# Shaping a nanobody interface on TusB

A helical leucine lies at the heart of the site considered here, with hydrophobic strand residues to one side and an acidic loop to the other. It belongs to the sulfurtransferase complex subunit TusB from Neiella, and the binder is a nanobody (VHH). Every structure and binding outcome described below comes from prediction, and none has been measured.

Target sequence: MSSVSDRPIALLYVIRDEISGNWLDLVTEDDVIVLVENGVYRQQSQLPPISRIYALTSDCSARSVEPRAQIIDHGQWVDLSLRCQHIIRI

Starting nanobody: QVQLVESGGGLVQAGGSLRLSCAASRRTLGLIVMAWFRQAPGKEREFVAKIIWATGRTTYGDSVKGRFTISRDNAEYLVYLQMDSLKPEDTAVYYCAAMTTSFASLSPSAGIYWGQGTQVTVSS

Predicted structure:
């Protein structure tokens, strides 16, 4: 079982929908992405090449999406959020 | 719409220094990140540096760590790139980029805006 990283987080991106756009160009290894709600469908397309991408397991199950990212539960999502000073929800 | 204007490019000898500036539209709302990228002829655009607008936290590309410094002036909506110990491989067009939250529609979204670029040429 893999735990979530404990390294500092520059930006936490909470992705709630399968959006297109060029925001990926500014994501770097210092950031974290959490895929929730319809954002879990993003795993079926292009993801930025960073190591800390997580998907909420309950949202993947509810949508029958096979996880490609490391899965997390709500408690782990809270833990990540508490370690950030700046969260972007899109 | 956000407008970004770069300045400070030019010709410099290897080992020299340059300072680039980027001005964002005054009173840009929702500014999250400002960044520098570069693109050399025939190469893909490469990340150089970014600064988180709210916190001032910086991140650098591996090829420029220790030689380049990004900084900001919050009040004037300016970002700078101090480039020291320049090498011929730093030759490129340098682009300023900004990530903002847009509320122009009823759905908040993040958008990236780019400047037109400024040429940096490092001769050997």

Numbering runs sequentially along each chain and follows no antibody scheme. In each round, a script mutates the template, meaning the best design so far. Mutated positions always belong to the nanobody.

## CDR3 and the CDR2 lysine

Round 1 combines M99V and A110V in CDR3. M99 rests against target Y13 and L26, while A110 only grazes target I90. Predicted affinity is essentially unchanged, and the starting design remains the template. V99 keeps L26 but loses Y13, V110 reaches target I88 and I90, and contacts appear elsewhere with target Q85 and H86. The gains and the loss may cancel.

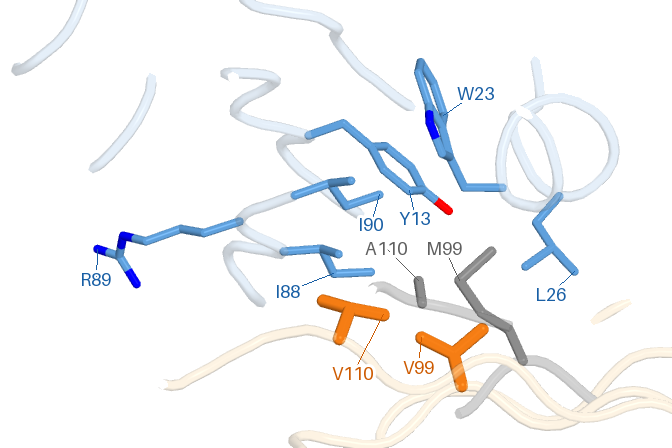
M99V and A110V, with old side chains in gray, new ones in orange, and target residues including Y13, L26, I88 and I90 in blue. Only one of the repeated predictions is pictured each time, with dashes for its possible hydrogen bonds; some don't hold up in repeat predictions, and the text doesn't count them.

Round 2 pairs K50D with I112L. K50, in CDR2, hydrogen-bonds to target T28 and the L26 backbone and forms a salt bridge with target D31. I112, in CDR3, lies against target N22, W23 and L26. The variant is predicted to bind more weakly and is dropped. It cannot be placed reliably on the target, but an aspartate facing D31 would plausibly turn attraction into repulsion.

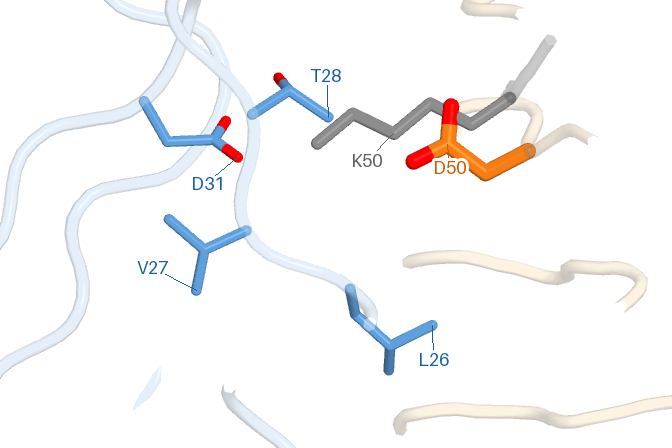
K50D beside target L26, V27, T28 and D31.

In round 3, S109A alters a CDR3 serine that has no stable contact with the target. Predicted affinity holds level, so the template stays. The alanine makes no lasting contact either, which suggests that the hydroxyl contributes little in this design.

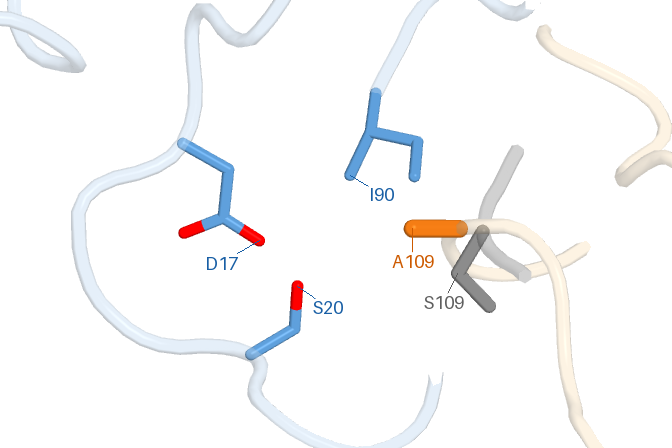
S109A with target D17, S20 and I90.

Round 4 introduces K50T and A54Q, replacing the lysine that pairs with target D31 and a CDR2 alanine that brushes target H86. Predicted affinity falls, and neither mutation is kept. No dependable bound structure emerges. Threonine is short and uncharged, so loss of the lysine's polar contacts is a likely cause, although A54Q may contribute.

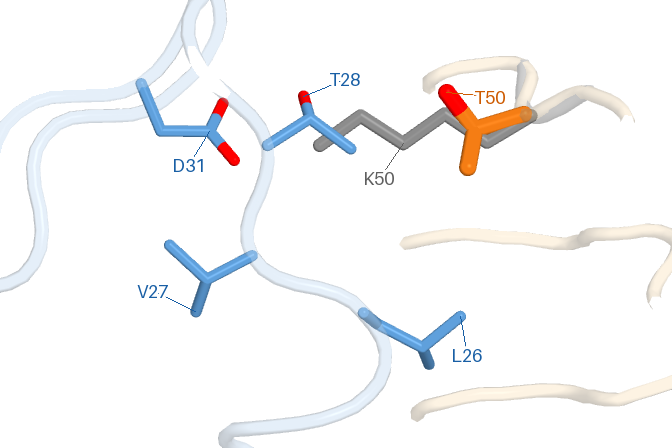
K50T, overlaid on the earlier design's pose, near target L26, T28 and D31.

## CDR3 along the target helix

Round 5 makes T101P and I112L. T101 has no persistent target contact, whereas I112 sits on the target's helical N22, W23 and L26. Predicted affinity rises, and this variant becomes the template. L112 touches the same residues, and P101 makes no steady contact. Elsewhere, binder I32 gains target H86 and binder I52 gains target A10 and Q85, while binder M99 loses target Y13. Proline may stiffen CDR3, or leucine may fit the helix better; the two effects cannot be separated.

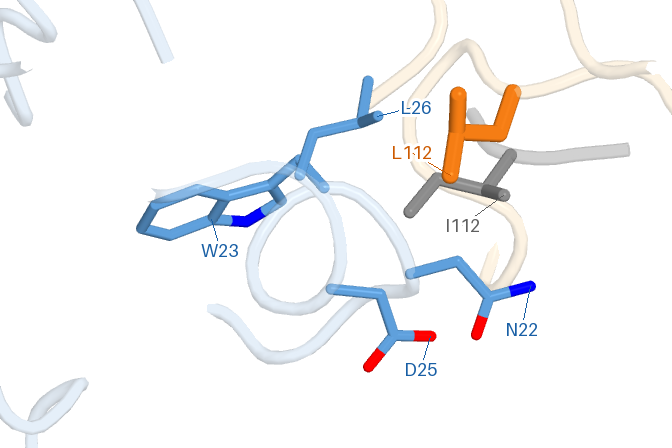
I112L against target N22, W23, D25 and L26.

Round 6 tests T59L with A110W. T59, in CDR2, touches target T28 and hydrogen-bonds to target D30, while A110 has no stable partner in this template. Predicted affinity falls sharply, and the pair is discarded. The binding arrangement is uncertain. Leucine cannot supply the hydroxyl's hydrogen bond and tryptophan may be too bulky, so either could be responsible.

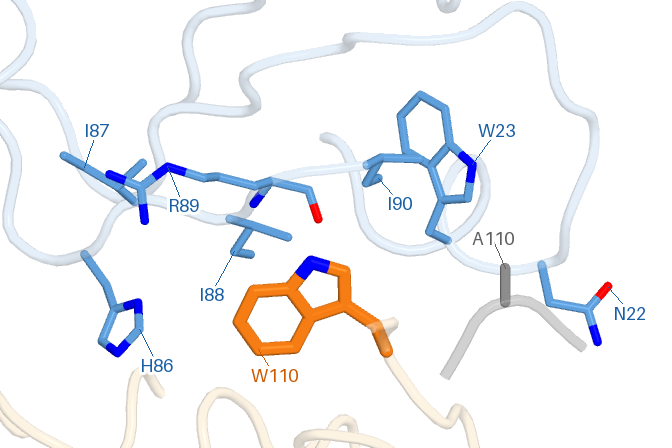
A110W, overlaid on the earlier design's pose, with target N22, W23 and H86 through I90.

In round 7, G111V adds a side chain to a CDR3 glycine with no lasting target contact. This variant is predicted to bind much more weakly, so glycine stays. There is no reliable complex to explain the result. Glycine permits tight spacing and backbone angles that valine disfavors, and the loop may depend on one or both.

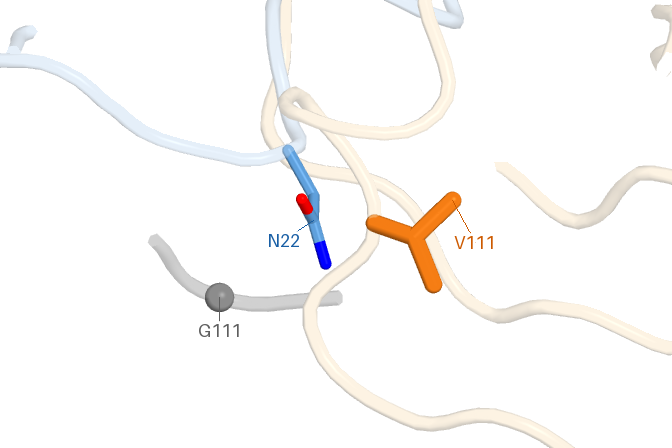
G111V, overlaid on the earlier design's pose, near target N22.

Round 8 places two acids in CDR3 through S107D and S109E. S107 has no steady partner, and S109 only skims target N22. Predicted affinity scarcely moves, leaving the template as it is. The new residues are just as loosely engaged, probably because they face solvent.

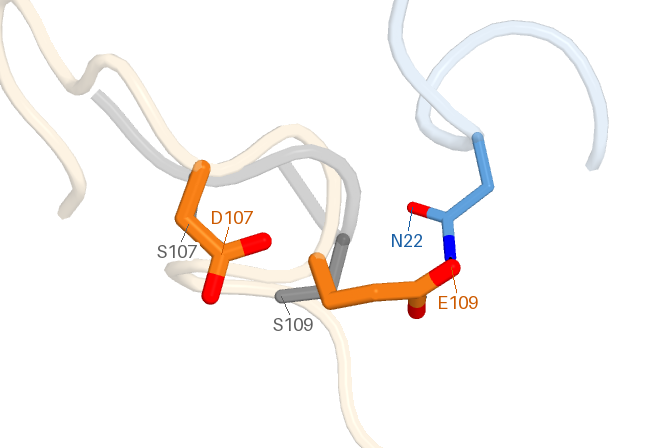
S107D and S109E with target N22.

## CDR2 and CDR3 around the target strands

Round 9 combines I52V and S102Y. I52, in CDR2, lies against target A10, L11 and Q85, while S102, in CDR3, has no regular contact. Predicted affinity falls, and the template is retained. V52 holds only L11, and Y102 finds no stable partner. Binder T55 and R57 also lose their contacts with target Q85, and R57 loses a salt bridge to target D30. The shorter side chain may loosen this whole stretch of CDR2.

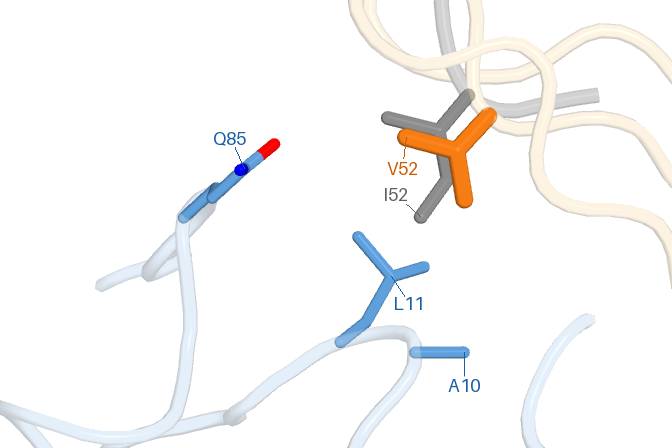
I52V beside target A10, L11 and Q85.

Round 10 applies S102Y alone, at the same unengaged serine. No appreciable change in affinity is predicted, and the mutation is not adopted. The tyrosine again makes no steady contact, which points to I52V as the likely source of the preceding loss.

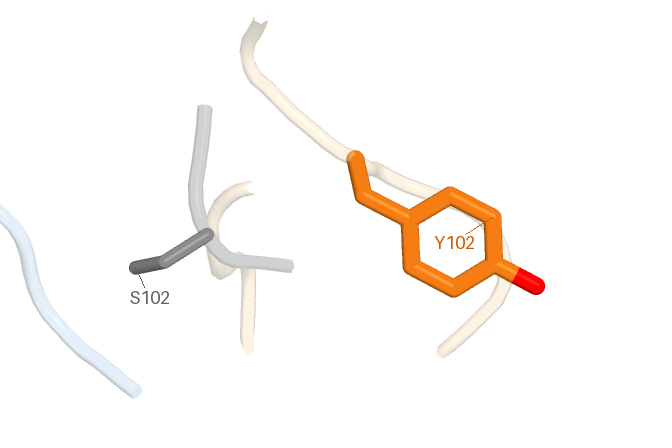
S102Y, with the old binder overlaid on the new pose and no target residue close enough to draw.

Round 11 introduces A110H, where the alanine has no consistent target contact. The variant is predicted to bind more tightly and becomes the template. H110 leans on target I88 and hydrogen-bonds to the backbone of target R89 through both its main chain and its side chain. Binder P108 also gains a backbone hydrogen bond to target R16. Histidine seems to suit this strand edge by offering polar atoms that valine lacks on a ring smaller than tryptophan's, although neither of those was tested alone.

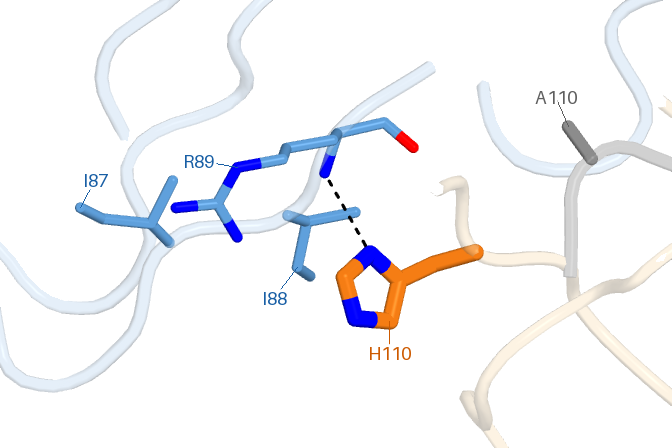
A110H with target I87, I88 and R89, the old binder overlaid on the new pose.

## The acidic loop and neighboring hydrophobic surfaces

Round 12 makes K50Y and R57K. K50 bridges to target D31 and hydrogen-bonds to target L26 and T28, while R57 touches target A10 and Q85 and pairs with D30. Predicted affinity falls steeply, and both are rejected. K57 preserves the arginine's contacts. Y50 packs broadly and hydrogen-bonds to D31, but the salt bridge and the bonds to L26 and T28 are gone, as is binder M99's contact with L26. Added packing apparently cannot replace the lysine's charged network.

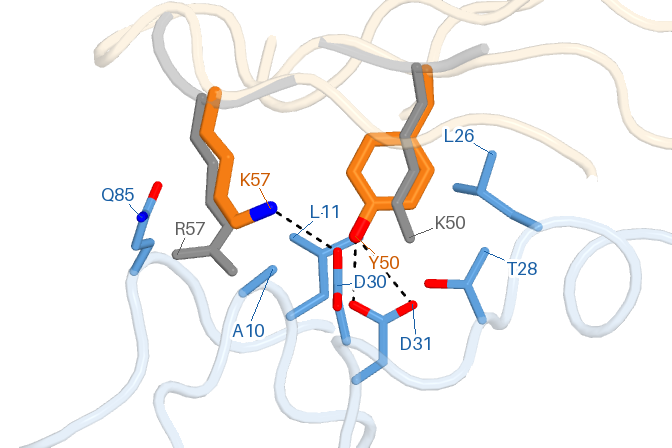
K50Y and R57K among target A10, L26, T28, D30, D31 and Q85.

Round 13 couples I32M with L112Q. I32, in CDR1, contacts target H86 and I88, and L112 rests on target N22 and L26, with a backbone hydrogen bond to N22. Much weaker binding is predicted, so the template stands. The variant has no trustworthy placement. A polar glutamine beside L26 may be costly, as may a flexible methionine in place of the compact isoleucine.

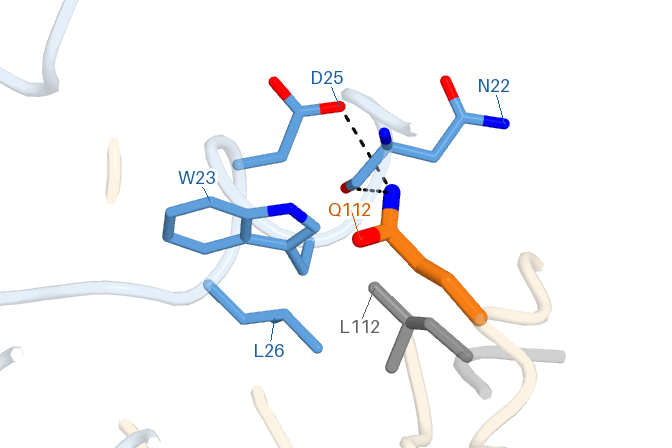
L112Q near target N22, W23, D25 and L26.

## The interface edges at target R16 and A10

Round 14 introduces S107N and S109G. Both serines lightly touch target R16, and S109 also grazes target R89. The variant is predicted to bind more weakly and is set aside. Neither new residue holds a contact, and the backbone bond between binder P108 and R16 disappears, perhaps because the loop shifts or becomes more mobile.

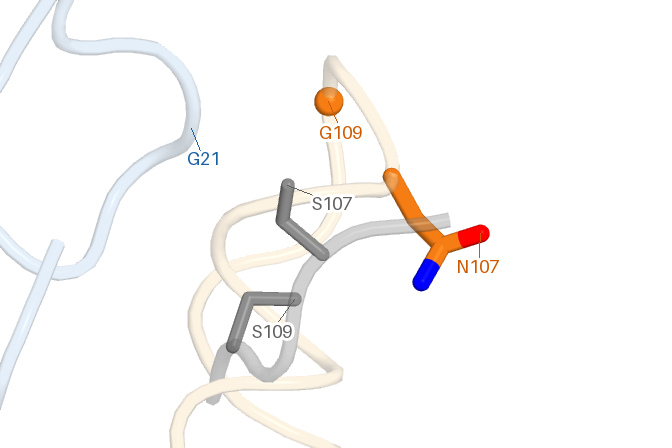
S107N and S109G near target G21, with the old binder overlaid on the new pose.

Round 15 pairs R57K with P108I. R57 contacts target A10, D30 and Q85, and P108 has its backbone bond to target R16. Predicted affinity stays about the same, and the template does not change. K57 and I108 reproduce those contacts, as is reasonable for a conserved charge and a main-chain bond. This tolerance of R57K further implicates K50Y in round 12.

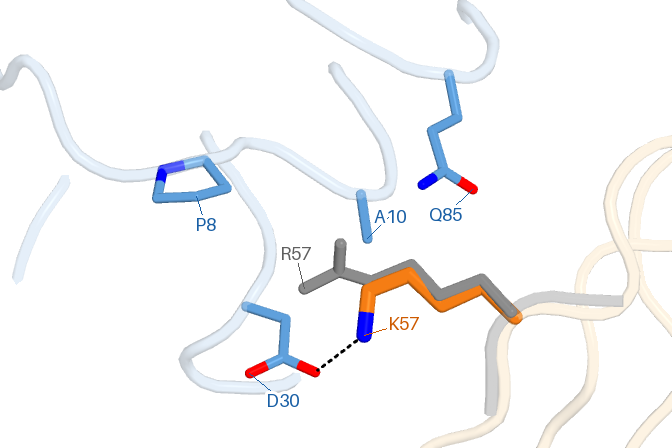
R57K beside target P8, A10, D30 and Q85.

Round 16 tests S109E alone, at the serine that skims target R16 and R89. Predicted affinity falls, and serine is kept. Despite the nearby arginines, E109 forms no salt bridge and only brushes R89, while binder P108 loses its bond to R16. That bond arose after round 8, which may explain why the glutamate is tolerated there, alongside S107D, but not here.

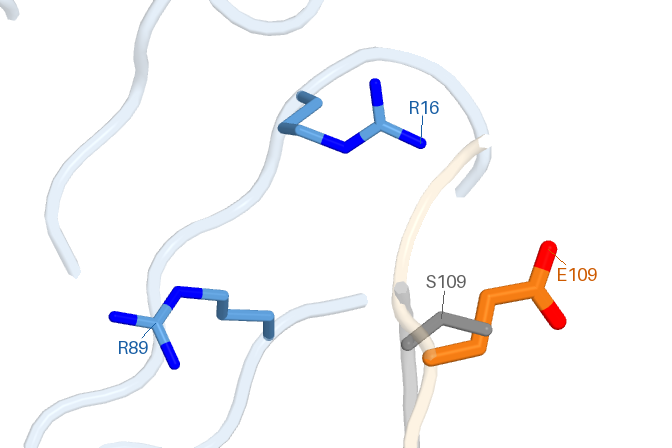
S109E with target R16 and R89.

Round 17 combines R57W and M99V. R57 lies on target A10 and Q85 and forms a salt bridge with D30, while M99 touches target L26 and I88. Predicted affinity rises markedly, making this the new template. W57 spreads across target P8, I9, A10 and Q85 and hydrogen-bonds to D30, and V99 contacts target W23 and I88. Nearby packing shifts as well: binder K50 gains target L11 and binder W114 gains target N22, while binder I32 loses target I88 and binder V33 and L112 lose target L26. The indole probably helps by covering more surface while keeping a polar link to D30. M99V brings no evident gain in round 1, but its partner and template differ there, so it may share the credit here.

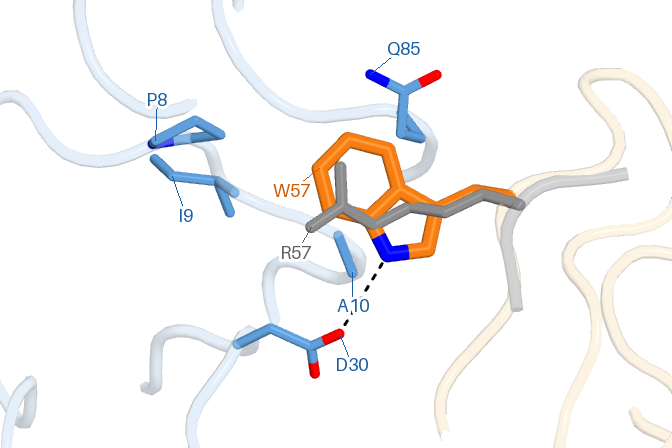
R57W against target P8, I9, A10, D30 and Q85.

## The interface as a whole

The round 17 design is the best overall, carrying R57W, M99V, T101P, A110H and I112L. It is predicted to bind far more tightly than the starting nanobody, and its interface is modelled with confidence.

Final nanobody: QVQLVESGGGLVQAGGSLRLSCAASRRTLGLIVMAWFRQAPGKEREFVAKIIWATGWTTYGDSVKGRFTISRDNAEYLVYLQMDSLKPEDTAVYYCAAVTPSFASLSPSHGLYWGQGTQVTVSS

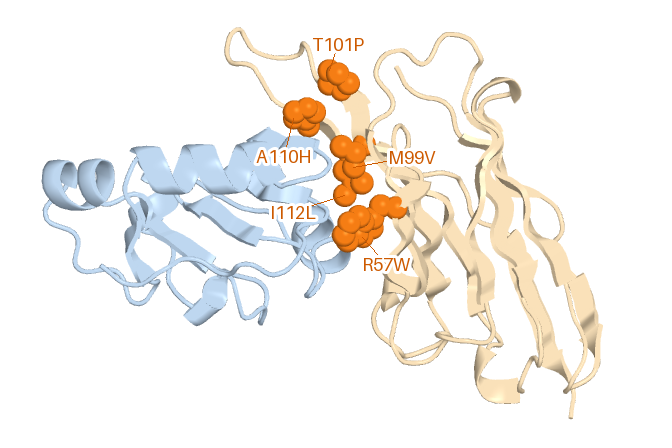
The final complex, with the target in pale blue, the binder in pale orange, and side chains that differ from the start as orange spheres.

The predictions favor a binder that combines packing with well-placed polar groups. At the target's acidic loop, this means lysine at binder position 50 to engage D31, T28 and the L26 backbone, with binder T59 bonding to target D30. Alongside them, isoleucine at 52 covers target A10, L11 and Q85, and tryptophan at 57, adopted together with valine at 99, extends to target P8 and I9. The target strand at I88 and R89 favors histidine at 110. The target helix accepts an aliphatic residue at 112, supported by framework F37 and by framework R45, which pairs with target D25.

The predictions argue against replacing binder K50, shortening I52, putting valine in place of G111, or disturbing the loop at 107 to 109 once it bonds to target R16. The pairs T59L with A110W and I32M with L112Q are also strongly disfavored, although the responsible member of each remains unresolved.